User: The target is the stress-response A/B barrel domain-containing protein HS1 from flowering plants: MEEAKGPVKHVLLASFKDGVSPEKIEELIKGYANLVNLIEPMKAFHWGKDVSIENLHQGYTHIFESTFESKEAVAEYIAHPAHVEFATIFLGSLDKVLVIDYKPTSVSL

The starting design is a 68-residue minibinder: GLSRELARFFVRSYARKVRREARKRGFSDAETERAARRYERLARRFFRRGGDMLDAAAQRRMRREVLQ

Where does it sit?

Advisor: It lies against target helices, mainly using its first helix. Binder L6, F9 and F10 cover a largely hydrophobic patch that includes target G31, L35, L38, F86 and I89. Nearby, target E27, N34 and E85 offer hydrogen bonds and salt bridges. All structures and effects on binding here are computed, so they are plausible estimates rather than measurements.

User: With the starting design as the baseline, what does K17N in the first helix do?

Advisor: K17N gives a far poorer predicted binder. Binder K17 only grazes target N37, yet with asparagine there the binder cannot be placed reliably. That faint contact does not explain so large an effect.

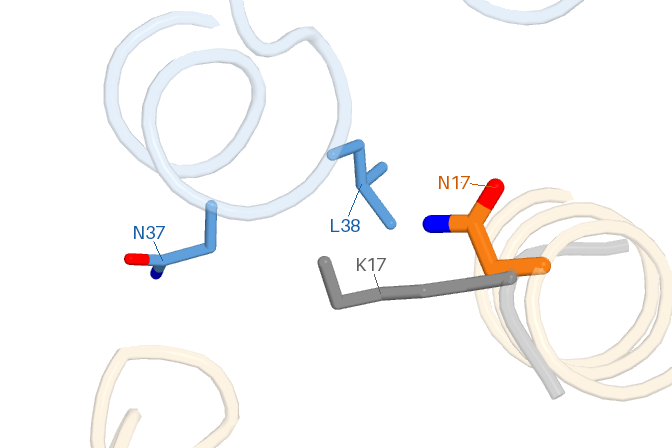
K17N near target N37 and L38, with the old side chain in gray, the new one in orange and target residues in blue. These views use one predicted model apiece and draw its polar contacts as dashes; the description keeps to bonds found in a majority of the models.

User: What about S3Y, in the opening loop?

Advisor: The modelled interaction gets much weaker. The backbone of binder S3 hydrogen-bonds to target E27, while the mutant has no dependable placement. Tyrosine has the same backbone, so its bulky ring may be the difficulty.

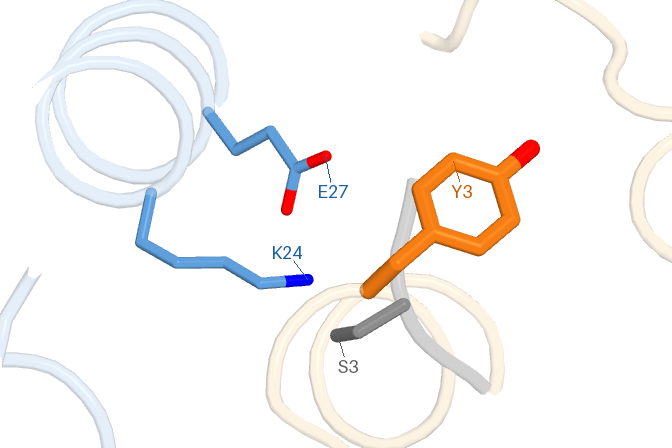
S3Y beside target K24 and E27.

User: How does R16H in the first helix fare?

Advisor: It is computed to be strongly unfavorable. Binder R16 rests against target P81 and forms a salt bridge with E85. Histidine leaves the binding geometry uncertain, perhaps because it is shorter and mostly uncharged.

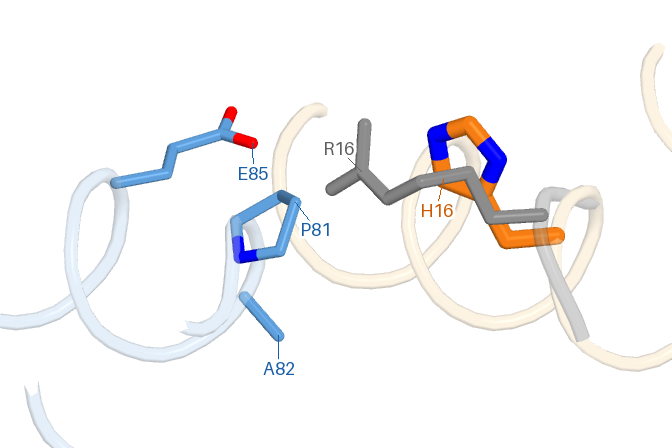
R16H with target P81, A82 and E85.

User: And E5Y, near the start of that helix?

Advisor: This mutant is a much poorer predicted binder. Binder E5 lies against target I89. A ring might seem a suitable partner for isoleucine, but no convincing complex emerges, and the original contact does not reveal why.

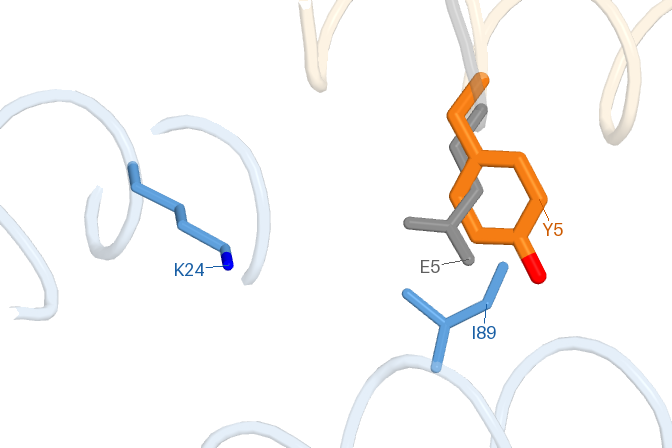
E5Y near target K24 and I89.

User: What does E5L do at the same position?

Advisor: The modelled interaction gets weaker, though less drastically. Leucine retains the contact with target I89, while binder L2 loses its packing against target E27. A more hydrophobic side chain apparently offers no advantage here, and glutamate may help position the neighboring loop.

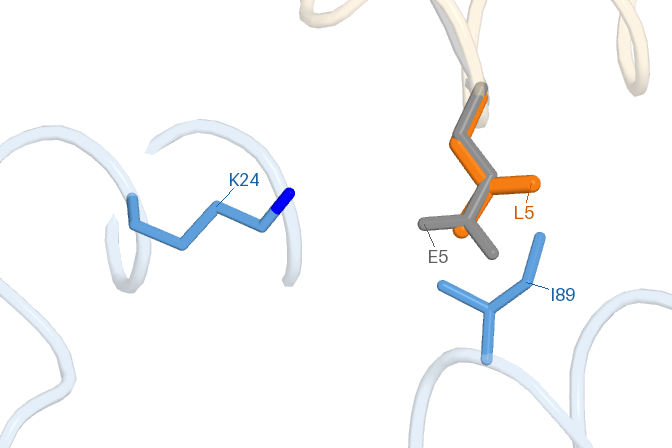
E5L alongside target K24 and I89.

User: How does Y14H, farther along the helix, turn out?

Advisor: Y14H is computed to be very unfavorable. Binder Y14 hydrogen-bonds to target N34 and leans on L38. With histidine, the binder's position is unresolved. The smaller, more polar ring may be less able to do both jobs.

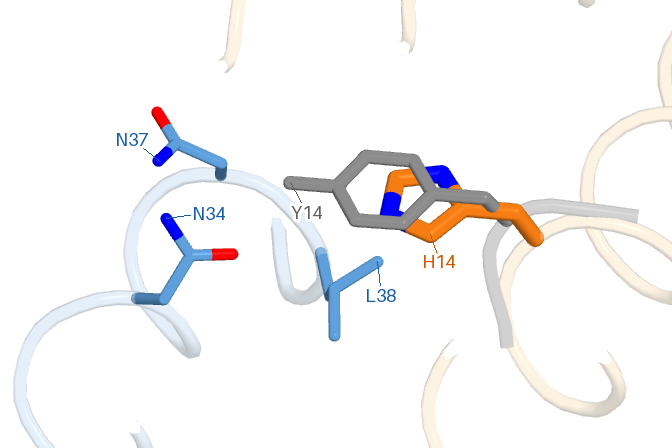
Y14H with target N34, N37 and L38.

User: What happens with R16W?

Advisor: The result is a far poorer predicted binder, with no trustworthy arrangement on the target. Tryptophan has ample surface to offer target P81 but cannot replace the salt bridge to E85. Together with R16H, this suggests that a long, positively charged side chain matters here.

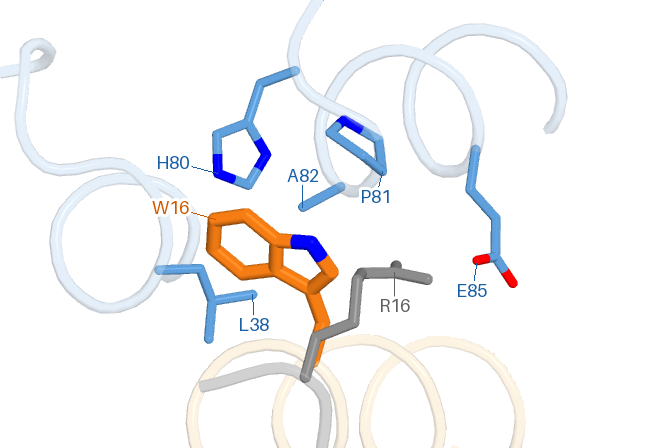
R16W among target L38, H80, P81, A82 and E85.

User: And R12Y, one helical turn earlier?

Advisor: The modelled interaction gets weaker, so the starting design remains the baseline. Binder R12 also forms a salt bridge with target E85, and the tyrosine variant cannot be positioned with certainty. Losing that charge pairing is a likely cause.

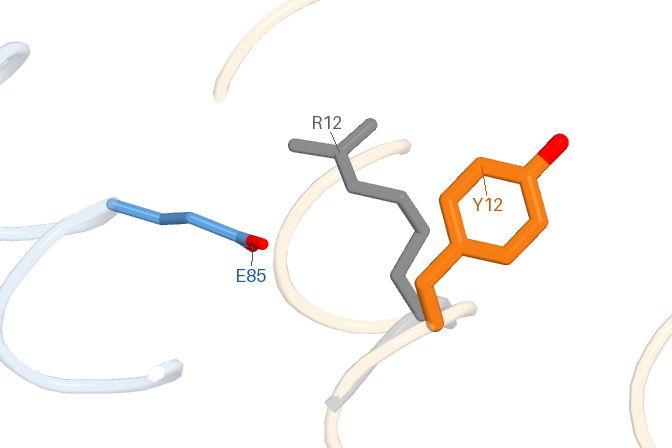
R12Y beside target E85.

User: What comes of the F10L trial, in the same helix?

Advisor: F10L gives a better predicted binder and becomes the baseline. Binder F10 presses against target G31, N34 and L38, whereas leucine only brushes N34 and L38. Binder L6 also loses contact with target I89, and binder F9 with target L35. Those losses do not explain the gain, though the rigid ring may have crowded the target helix.

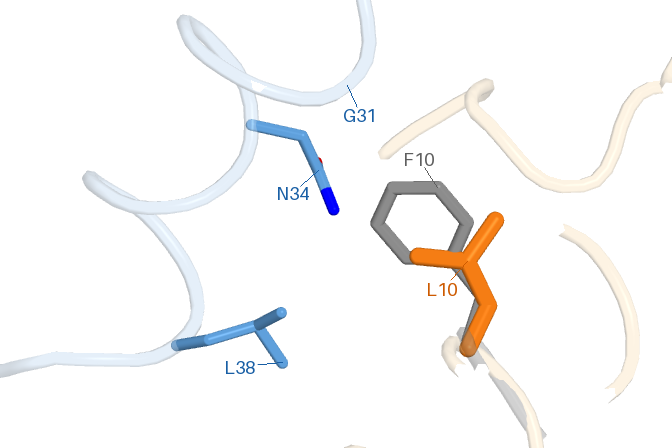
F10L facing target G31, N34 and L38.

User: On that baseline, what does L2M in the opening loop do?

Advisor: The modelled interaction is essentially unchanged, and the mutation is not kept. Binder L2 sits against target E27, which methionine hardly reaches. Close packing by this side chain seems to matter little.

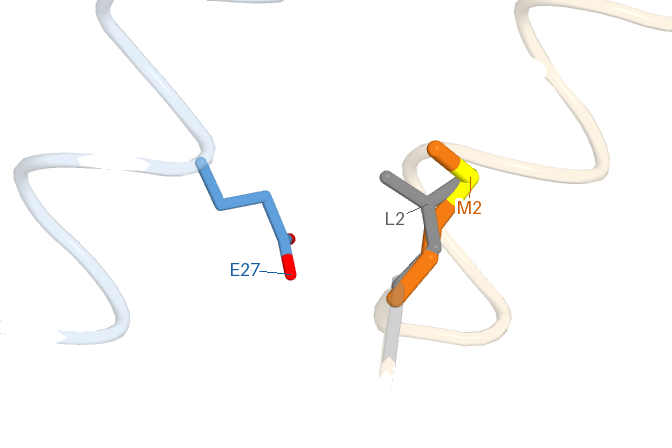
L2M next to target E27.

User: How does Y14H fare with F10L in place?

Advisor: It is again a far poorer predicted binder. This time histidine keeps both the hydrogen bond to target N34 and the packing against L38. Elsewhere, the hydrogen bond to target E27 passes from binder S3 to the L2 backbone, binder L6 regains target I89, and binder Q59 hydrogen-bonds to target N34. These contacts do not account for the drop, a reminder that added contacts need not improve a prediction.

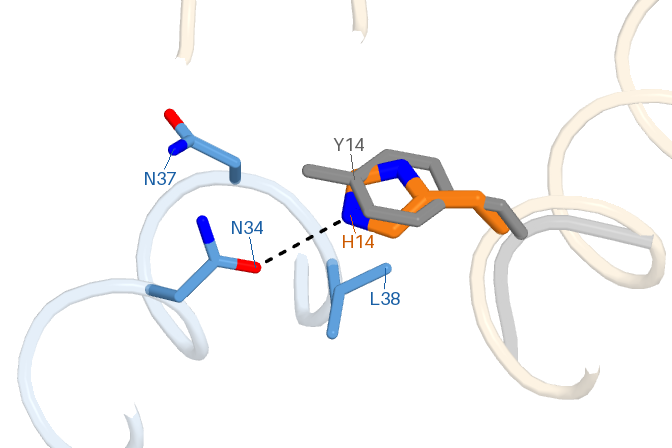
Y14H shown with target N34, N37 and L38.

User: What about its neighbor, with S13T?

Advisor: S13T is computed to be highly unfavorable. Binder S13 nestles against target L38, and threonine leaves the complex poorly defined. Its extra methyl group may not fit, or its branching near the backbone may strain the helix.

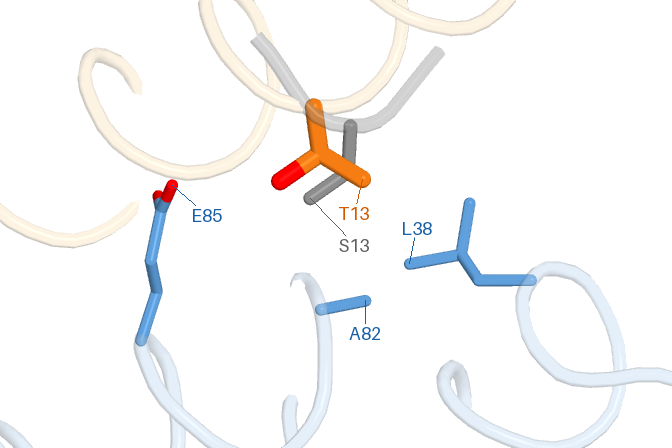
S13T near target L38, A82 and E85.

User: And E5Y on the F10L baseline?

Advisor: The modelled interaction gets much weaker here too. Tyrosine only skims target I89, which glutamate packs against. Since both tyrosine and leucine remove a negative charge, that charge may be useful on this arginine-rich binder.

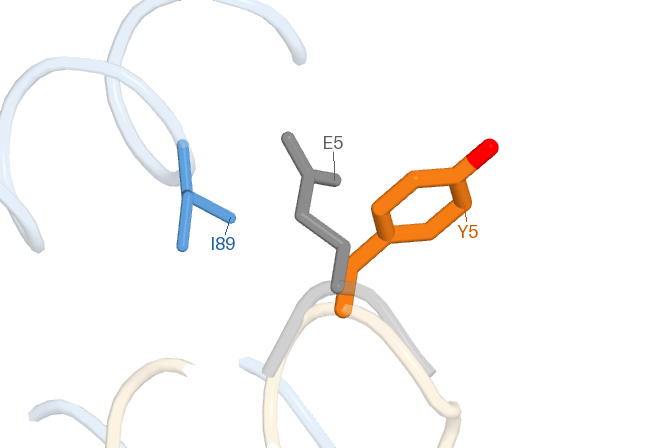
E5Y beside target I89.

User: What does L6M, early in the first helix, do?

Advisor: L6M is computed to be favorable and joins F10L in the baseline. Binder L6 contacts target E27 and F86, and methionine keeps these while also reaching L28 and G31. Its longer, unbranched chain probably settles more easily between the target helices.

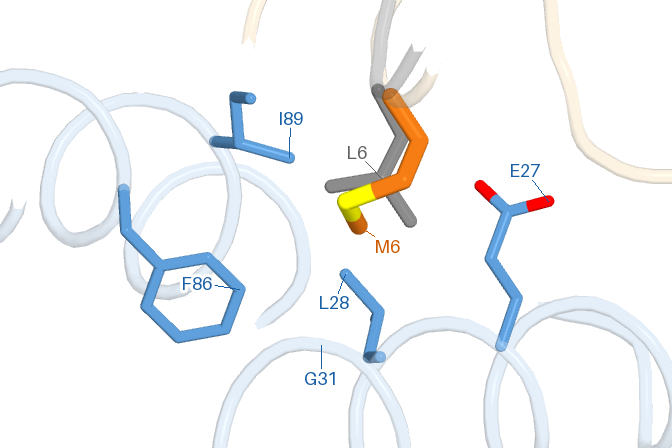
L6M among target E27, L28, G31, F86 and I89.

User: How about F9L, a turn farther on?

Advisor: That makes a poorer predicted binder, so F9 stays. Its ring spans target L38, A82, E85, F86 and I89, while leucine loses L38 and A82. The ring's breadth seems useful for bridging the helices, which would explain why the same substitution has opposite effects at binder positions 9 and 10.

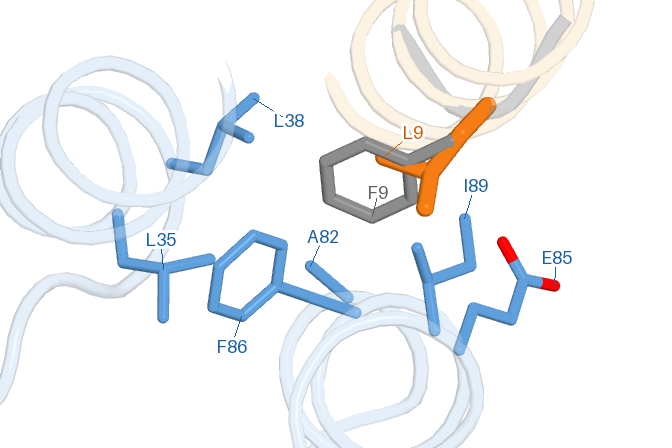
F9L with target L35, L38, A82, E85, F86 and I89.

User: What is the effect of Y14T?

Advisor: The modelled interaction gets far weaker. Threonine loses tyrosine's hydrogen bond to target N34 and scarcely meets L38. A new hydrogen bond from binder K17 to the backbone of target N37 does not compensate. As with histidine, the result suggests that tyrosine's size and reach matter.

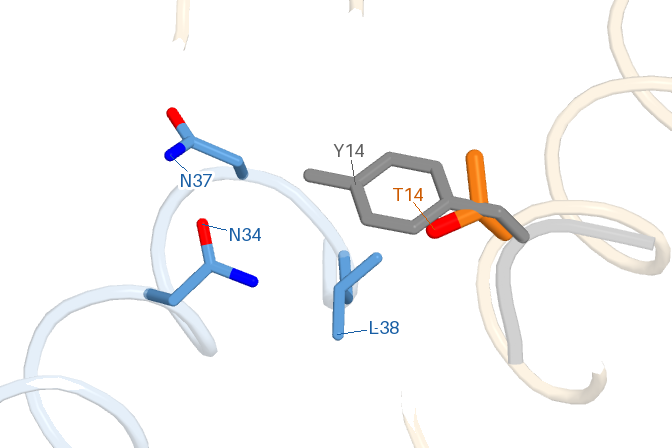
Y14T near target N34, N37 and L38.

User: And L54F, in a loop distant in sequence from that helix?

Advisor: The modelled interaction gets stronger, and L54F is carried forward. Binder L54 lies against target K30 and N34, and phenylalanine covers G31 as well. Glycine has no side chain, so it plausibly leaves a shallow surface that suits a flat ring.

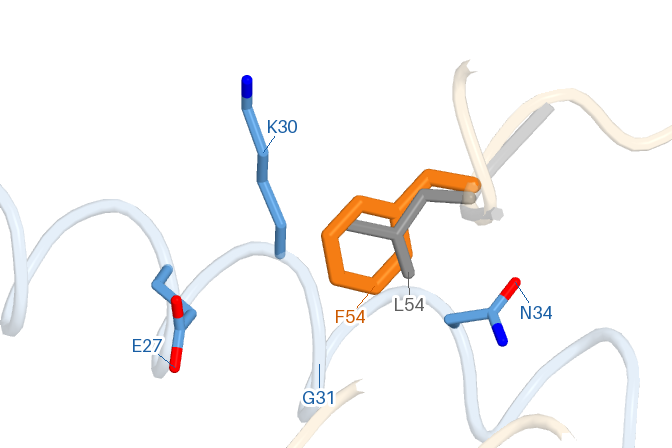
L54F against target E27, K30, G31 and N34.

User: Which design is best overall?

Advisor: The one combining F10L, L6M and L54F is a far better predicted binder than the start, and its interface is modelled with confidence. Its sequence is: GLSREMARFLVRSYARKVRREARKRGFSDAETERAARRYERLARRFFRRGGDMFDAAAQRRMRREVLQ

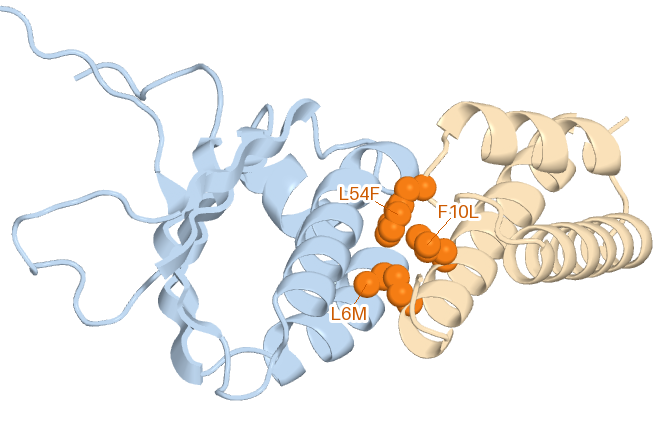
The whole final complex, with the target in pale blue, the binder in pale orange and the side chains changed by L6M, F10L and L54F as orange spheres.

User: What does this target want from a binder?

Advisor: The predictions favor a hydrophobic center with each side chain shaped to its spot. That means flexible methionine at binder position 6 against target E27, L28 and G31, a broad ring at 9 reaching from target L38 to F86 and I89, and another ring at 54 over target K30, G31 and N34. At position 10, leucine is preferred to phenylalanine despite touching less.

Around that center, they favor binder Y14 for target N34 and L38, and positively charged R12 and R16 for target E85. Small serines suit position 3, beside target E27, and position 13, against target L38. Binder E5 is also favored, and in the final model it forms a salt bridge with target K24 as well as touching I89. Lysine is preferred to asparagine at 17 for unclear reasons, while position 2 accepts leucine or methionine.

The predictions argue against adding bulk at binder positions 3 and 13, shrinking the aromatic residues at 9 and 14, or trading the charges at 5, 12 and 16 for neutral side chains.